Engineer: The target is bacterial ribosomal RNA large subunit methyltransferase H.

Target sequence: MKIIIISVGKNMPAWVSQGYAEYANRMPSDYQIQLIEITPEKRGKNADIQKIIAIEESKITAQTPHDGYCIALDRTGKTLCTKTLAKHLQTWHDNQQSICFVIGGPEGLSDSFLKKSDAIWSLSEMTLPHPLVRIFLAEQIYRAWSIIINHPYHR

Starting minibinder: QKKERLRQRVENQYKMFMKEYNSYERYAQSEDGFDYDDDDYYDQHGGGSHGSRRSRRRRRRRRRRKRRRMRRFERRLLRLMQRLIALLRRLMRQ

The two are predicted to dock like this:
């Protein structure tokens, strides 16, 4: 099974990279997480944010596997439940389903991208700062896996 | 009632994280960490130039100080992030 996280944001500060790695590197090889970073478009003083988002989303689509189940992360999505995620991970593993989580830039994902996604999930009722999104997602995936194998971490 | 108290703890931890994150961002962009030393400039005139060596030594010390402060900020952010994530996990179990 392939678990892919596609996130806008490249060359992140060390605390972000370390926070992400803390959880992603603990995943077993058959649940390994691959991070694909999308170079953000420049947000100048008078930047057209909608055009920037569209360009970034084009890059995201280019990196999305053809047969991948695409889950867009957005505040409008269904709030993530770790136990439900654990059930999904097990089913996806049994079916050898490729999973692609999509994290937009700081402004989020467009409505058109959300409509094209196979699912829309929300990580938290709180607005997380953009750098935290990839870290929390990695933690939730690891925690869901720890539930599958009854590892003490999930307690 | 337990869930509401946990939500309040999450909000308080989020505020603590955001305060530190905003301070980190401001410091990362500050002039205090600006590197005056032009490393692309190959100064072969170093013979006898007391001011040039003293200036480069001061720039190196400033870079080291900024790197140490940035590492301290990053460690604190990592700790605060871990605390926030731990609270969010508890909230999502409820």
């Amino acid at each position: 099974m392939k678990i892919i996280i596609i996130s806008v944001g490249k060359n992140m500060p060390a605390w972000v990279s370390q926070g992400y790695a803390e959880y992603a590197n603990r995943m077993p090889s058959d649940y390994q997480i691959q991070l694909i970073e999308i170079t953000p478009e420049k947000r100048g003083k008078n930047a057209d944010i909608q055009k920037i988002i569209a360009i970034e989303e084009s890059k995201i689509t280019a990196q999305t596997p053809h047969d991948g189940y695409c889950i867009a992360l957005d505040r409008t999505g269904k709030t993530l439940c770790t136990k439900t995620l654990a059930k999904h991970l097990q089913t996806w593993h049994d079916n050898q389903q490729s999973i692609c989580f999509v994290i937009g830039g700081p402004e989020g994902l467009s409505d058109s991208f959300l409509k094209k996604s196979d699912a829309i999930w929300s990580l938290s009722e709180m607005t997380l700062p953009h750098p935290l999104v990839r870290i929390f997602l990695a933690e939730q995936i690891y925690r869901a896996w720890s539930i599958i194998i009854n590892h003490p971490y999930h307690r | 009632q337990k869930k509401e108290r946990l939500r309040q703890r999450v909000e308080n931890q989020y505020k603590m994280f955001m305060k530190e994150y905003n301070s980190y961002e401001r410091y990362a962009q500050s002039e205090d960490g600006f590197d005056y030393d032009d490393d692309d400039y190959y100064d072969q005139h170093g013979g006898g130039s007391h001011g040039s060596r003293r200036s480069r030594r001061r720039r190196r010390r400033r870079r080291r100080r900024k790197r140490r402060r940035m590492r301290r900020f990053e460690r604190r952010l990592l700790r605060l992030m871990q605390r926030l994530i731990a609270l969010l996990r508890r909230l999502m179990r409820q």

Analyst: Every structure and every effect on binding described here comes from computation, not from measurement.

Engineer: The binder's Glu74 rests against the target's Trp15. What does Glu74Lys do?

Analyst: The mutant ranks lower, so the starting sequence remains the working design. It has no reliable placement on the target. Trp15 lies near the start of a helix, where negative charge tends to be favorable, so reversing the charge may be the problem.

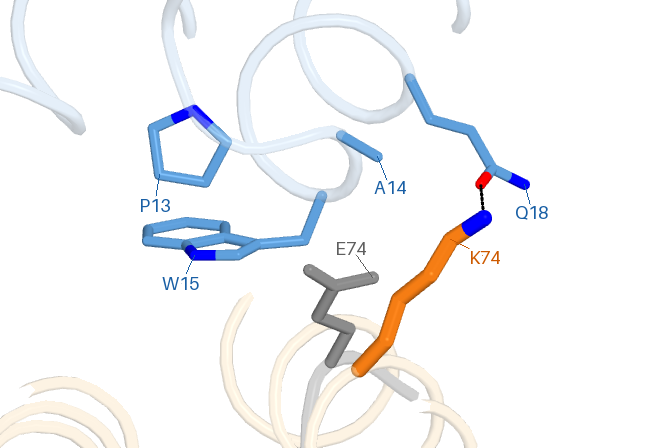
Glu74Lys near the target's Ala14 and Trp15, with the old side chain gray, the new one orange and target residues blue. Throughout, dashed lines are the polar contacts of just the one model drawn; some don't hold up in repeat predictions, and the text doesn't count them.

Engineer: What about Tyr24Leu, in the binder's first helix? The tyrosine touches the target's Pro13.

Analyst: Predicted affinity is lower, so Tyr24 stays. The pose is again uncertain, but aromatic rings stack well on proline, and leucine may be a poor substitute for that flat face.

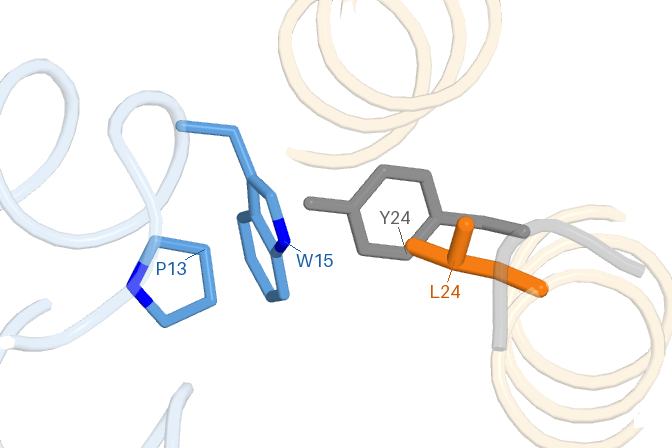
Tyr24Leu beside the target's Pro13 and Trp15.

Engineer: Gln82, in the binder's second helix, has no lasting contact with the target. How does Gln82Arg fare?

Analyst: It comes out ahead in the prediction and becomes the working design. Arg82 lies against the target's Glu22 and forms a salt bridge with it. The longer, positive side chain probably helps by reaching a charge that glutamine leaves unused.

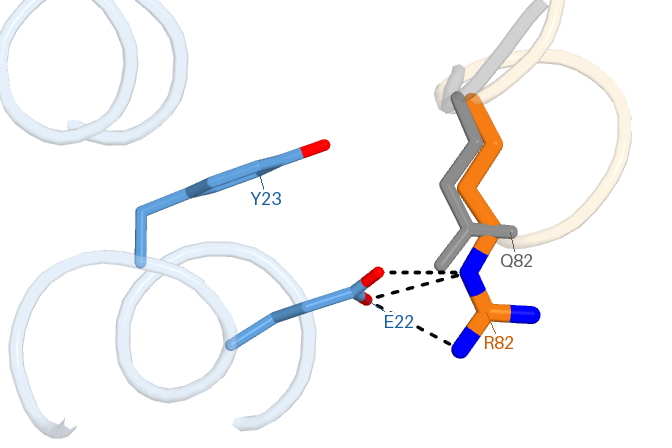
Gln82Arg with the target's Glu22 and Tyr23.

Engineer: The next mutant combines Glu74Ala, Leu77Phe, Leu78Pro and Leu84Arg. Glu74 and Leu77 contact the target's Trp15, Leu78 meets its Gln18, and Leu84 grazes its Leu132.

Analyst: That ranks far worse and is dropped. No dependable pose emerges. Proline could disrupt the second helix, and arginine brings charge toward a nonpolar patch, but no single replacement can be blamed.

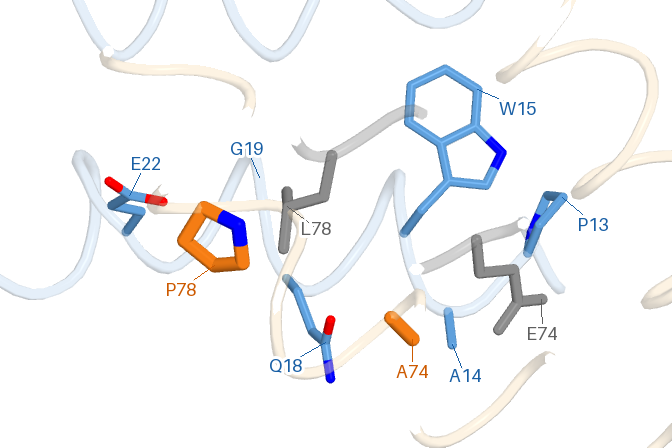
Leu78Pro and Glu74Ala, laid onto the earlier design's pose, near the target's Trp15 and Gln18.

Engineer: And Glu74Asp, which shortens the acidic side chain lying against the target's Trp15?

Analyst: This is a better predicted binder, and Asp74 is carried forward. It touches the target's Ala14 as well as Trp15. Aspartate may hold the negative charge more snugly against the start of that helix, which would also fit the poorer result with lysine.

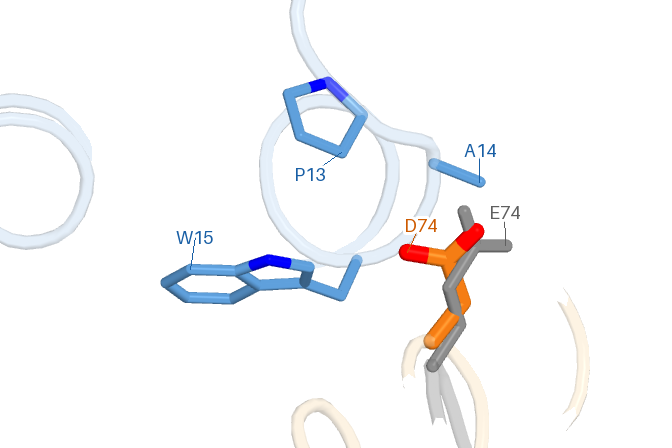
Glu74Asp beside the target's Pro13, Ala14 and Trp15.

Engineer: Tyr42 sits in a binder loop without a regular partner on the target. What happens with Tyr42Phe?

Analyst: It ranks about the same and is not kept. Phenylalanine finds no partner either, so the hydroxyl appears unimportant to the interface.

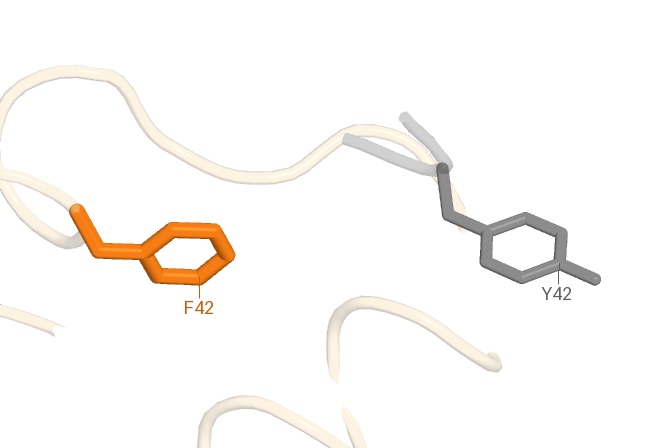
Tyr42Phe, with the old binder laid onto the new pose and no target residue close enough to draw.

Engineer: The binder's Tyr14 leans on the target's Met126 and hydrogen-bonds to the backbone of its Thr127. What does Tyr14Ala do?

Analyst: Predicted affinity hardly moves, and the working design keeps Tyr14. Alanine loses the hydrogen bond and only brushes Met126, while the binder's Tyr21 leaves the target's Pro129. New contacts may compensate: the binder's Glu11, Met81 and Arg89 meet the target's Met126, Leu132 and Glu139, respectively.

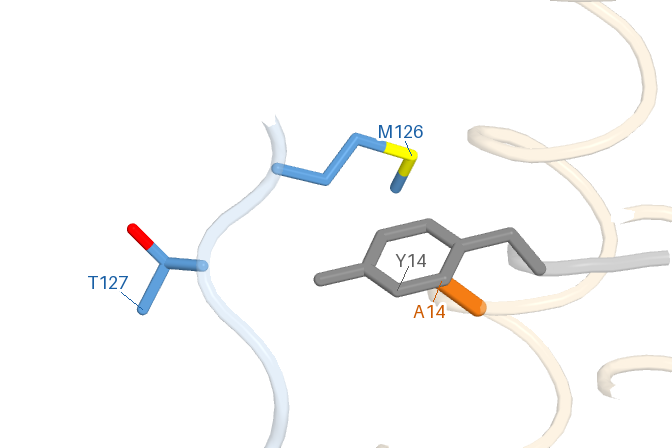
Tyr14Ala with the target's Met126 and Thr127.

Engineer: How about Arg89Ala, in the second helix? The arginine touches the target's Tyr153 and hydrogen-bonds to its backbone.

Analyst: The mutant ranks higher and takes over as the working design. Ala89 sits against the target's Arg143. The binder's Met81 gains contact with the target's Trp15, and its Ile85 with the target's Leu132 and Phe136, though its Arg93 loses a hydrogen bond to the target's Arg155 backbone. In the starting design Arg89 lies close to Arg143, so relief of charge repulsion is a plausible reason.

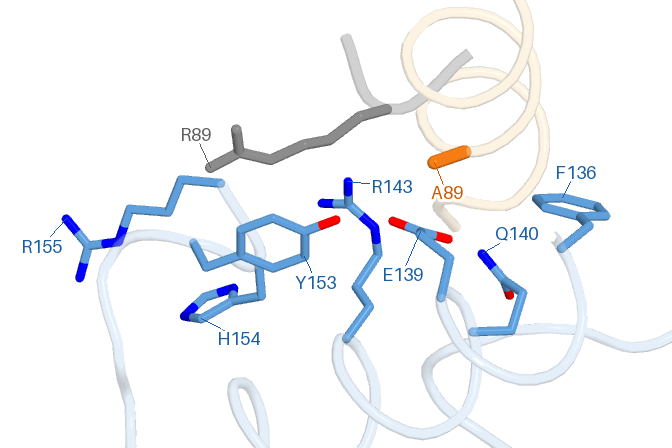
Arg89Ala among target residues including Glu139, Arg143 and Tyr153.

Engineer: The binder's Glu11 only skims the target's Met126. What comes of Glu11Arg?

Analyst: The two rank about level, so Glu11 stays. Arginine makes no persistent contact, which suggests that charge matters little here.

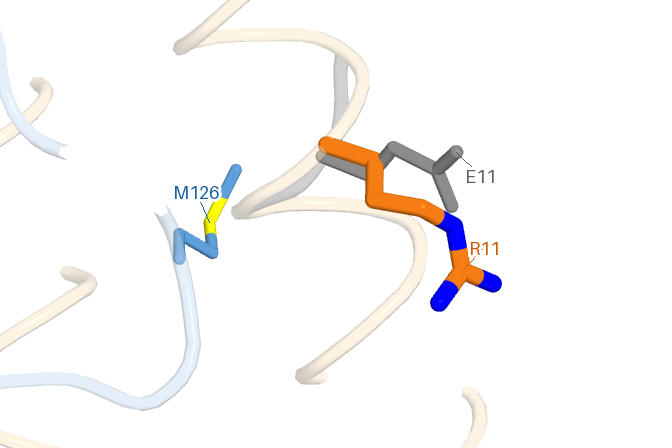
Glu11Arg near the target's Met126.

Engineer: What does Tyr42Phe do in the current working design, where that loop tyrosine still has no steady partner?

Analyst: The ranking is essentially unchanged, and tyrosine remains. Phe42 does not engage the target. The backbone of the binder's Met92 gains hydrogen bonding to the target's Thr82, with no evident link to the replacement.

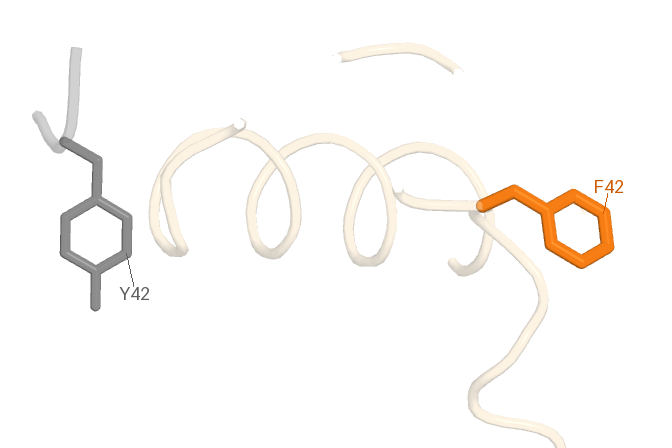
Tyr42Phe, with the old binder overlaid on the new pose and no target residue within drawing range.

Engineer: And Arg7Lys? That first-helix arginine has no consistent hold on the target.

Analyst: It comes out even in the prediction and is not adopted. Lysine keeps the charge and is just as uninvolved, so the interface presumably changes little.

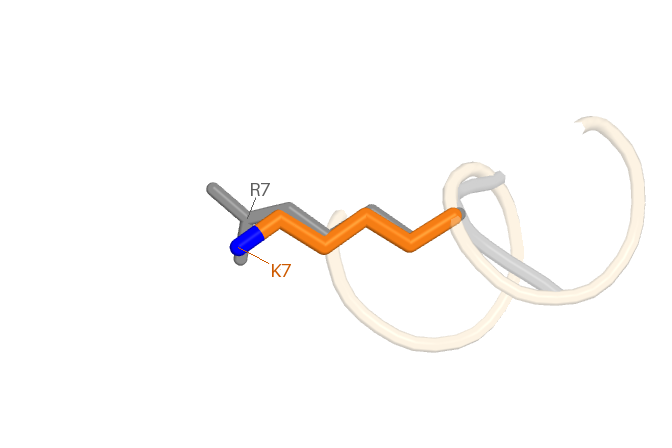
Arg7Lys, with no target residue near enough to show.

Engineer: The binder's Ile85 nestles among the target's Tyr23, Leu132, Ile135, Phe136 and Glu139. How does Ile85Leu compare?

Analyst: Predicted affinity is similar, so Ile85 stays. Leucine keeps those neighbors except Glu139, suggesting that this hydrophobic patch accepts either shape. Elsewhere, the binder's Arg7 forms a salt bridge with the target's Glu125, its Arg93 approaches the target's like-charged Arg143, and its Met81 shifts from the target's Trp15 to Gly19. These effects may cancel.

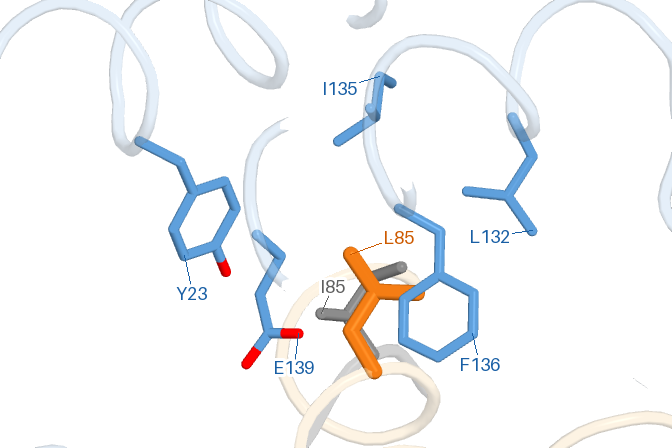
Ile85Leu among the target's Tyr23, Leu132, Ile135, Phe136 and Glu139.

Engineer: What about Tyr14Lys, replacing the ring that contacts the target's Met126 and bonds to its Thr127 backbone?

Analyst: It ranks neither better nor worse, and Tyr14 is retained. Lysine preserves the hydrogen bond but gives up Met126. The binder's Arg7, Leu88 and Met92 gain contacts while its Tyr21 and Ile85 lose some. Together with the alanine result, this suggests that the ring is dispensable.

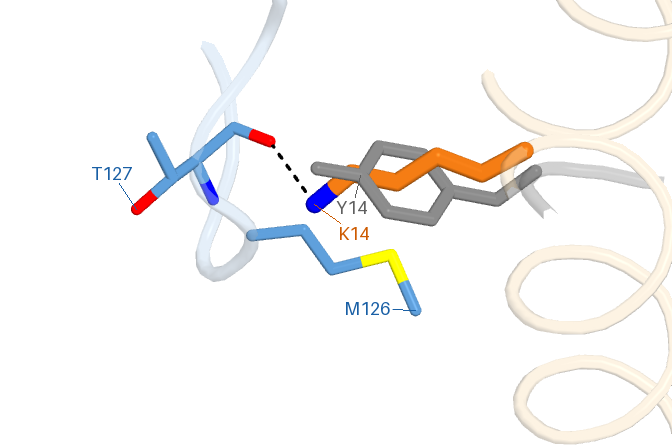
Tyr14Lys beside the target's Met126 and Thr127.

Engineer: Tyr24Ile changes the binder residue resting on the target's Pro13. What is the result?

Analyst: It is a poorer predicted binder and is set aside. Isoleucine makes no stable target contact, and the binder's Asp74 loses a hydrogen bond to the backbone of the target's Trp15. Like leucine, it may lack the reach or shape to cover this edge of the site.

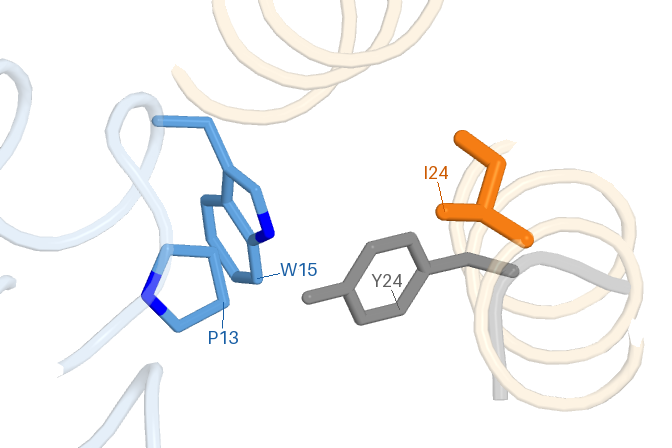
Tyr24Ile near the target's Pro13 and Trp15.

Engineer: Now take Tyr24Met, Arg57Pro, Met81Ala and Met92Leu together. Tyr24 touches the target's Pro13, and Arg57 has no regular partner. Met81 contacts the target's Trp15 and Ile135, and Met92 its Leu80, Leu123, Phe136 and Gln140.

Analyst: Predicted affinity is higher, and all four enter the working design. Met24 just grazes Trp15, Pro57 stays out of the interface, and Ala81 keeps only Trp15. Leu92 retains Leu80, Phe136 and Gln140, and its backbone hydrogen-bonds to the target's Thr82. The binder's Leu88 gains the target's Leu128, while its Ile85 and Ala89 lose the target's Tyr23 and Arg143, respectively. The end of the second helix may be better seated, but no replacement can be credited alone, and similar Thr82 bonding appears in earlier mutants without benefit.

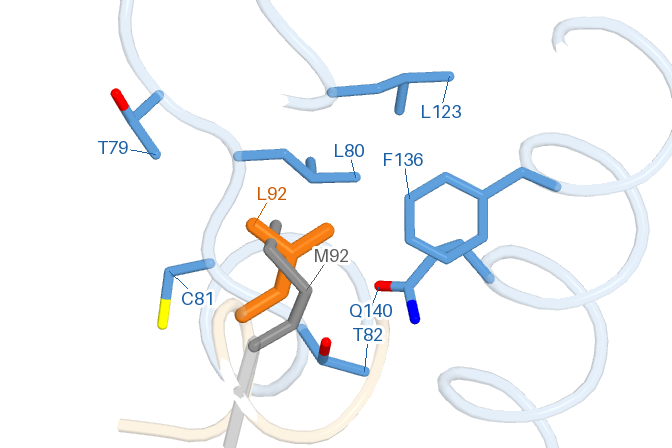
Met92Leu among target residues including Leu80, Thr82, Phe136 and Gln140.

Engineer: With those in place, how does Tyr42Phe fare? The loop tyrosine still makes no lasting contact.

Analyst: Once more it ranks about the same and is left out. Phenylalanine also stays free of the target, which probably explains the tie.

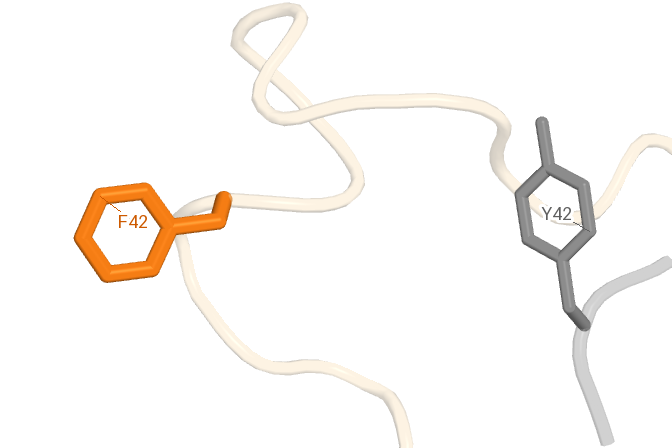
Tyr42Phe, with the old binder superimposed on the new pose and no target residue close enough to appear.

Engineer: And Asp39Glu, at another binder loop position without a steady target partner?

Analyst: There is no real change in predicted affinity, so Asp39 stays. Glutamate carries the same charge, and its extra length brings no new contact.

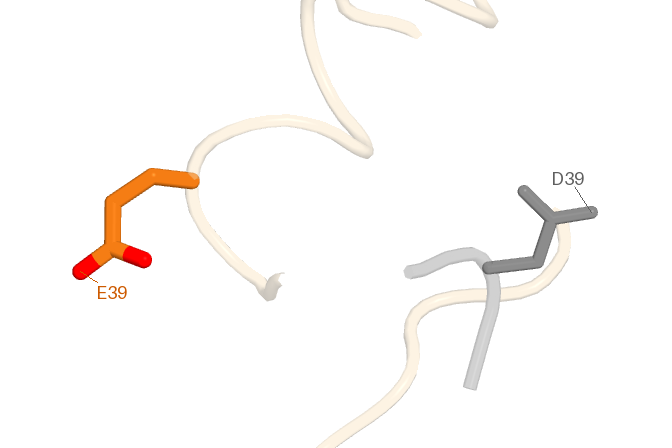
Asp39Glu, with the old binder laid onto the new pose and no target residue near enough to draw.

Engineer: What does Glu11Arg do in this background, where the glutamate still brushes the target's Met126?

Analyst: It comes out level again and is not kept. Arginine settles on nothing in the target, and the faint contact it gives up seems to matter little.

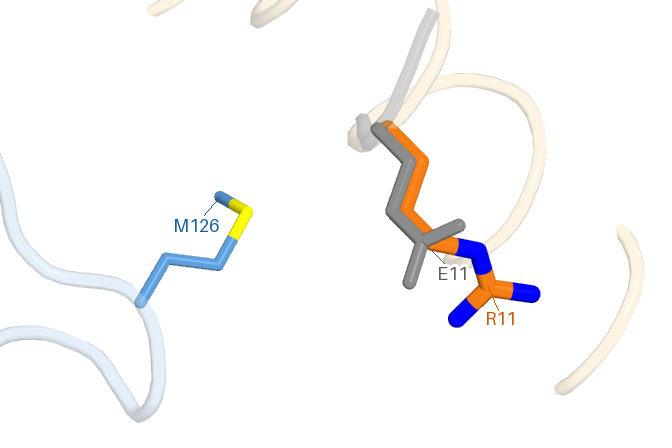
Glu11Arg alongside the target's Met126.

Engineer: Which design is best overall?

Analyst: The one carrying Tyr24Met, Arg57Pro, Glu74Asp, Met81Ala, Gln82Arg, Arg89Ala and Met92Leu. It ranks far higher than the start, and its interface is predicted with confidence.

Final sequence: QKKERLRQRVENQYKMFMKEYNSMERYAQSEDGFDYDDDDYYDQHGGGSHGSRRSRPRRRRRRRRKRRRMRRFDRRLLRLARRLIALLARLLRQ

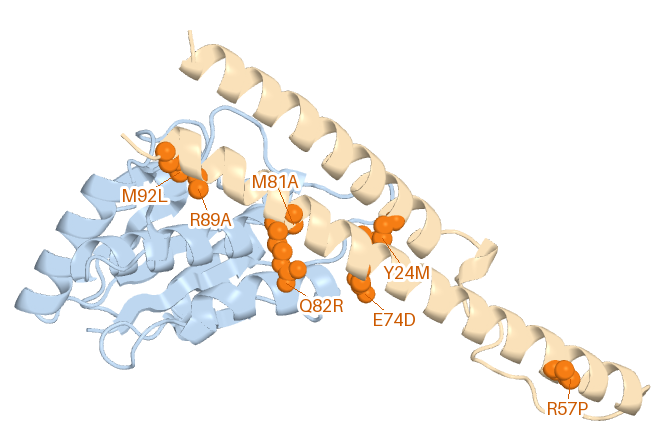
The whole final complex, with the target pale blue, the binder pale orange and side chains that differ from the start as orange spheres.

Engineer: So what does this target want from a binder?

Analyst: The predictions favor a largely hydrophobic face across two helices. The binder's Phe17, Tyr21, Leu77, Leu78 and Ala81 surround the target's Trp15, and those two aromatics join the binder's Met18 over the target's Pro129. Further along, the binder's Leu84, Ile85, Leu88 and Leu92 cover the patch around the target's Leu132 and Phe136, with leucine serving about equally well at 85.

At the edges, they favor aspartate at binder position 74, bonding to the target's Trp15 backbone, arginine at 82 to pair with the target's Glu22, and a small, neutral residue at 89 near the target's Arg143. The replacements tried at binder positions 7, 11, 14, 39 and 42 make little difference.

The predictions disfavor lysine at 74 and leucine or isoleucine at 24, although methionine there is accommodated alongside other replacements. Proline or added charge within the second helix's hydrophobic face also looks risky, though that evidence comes only from a combined mutant.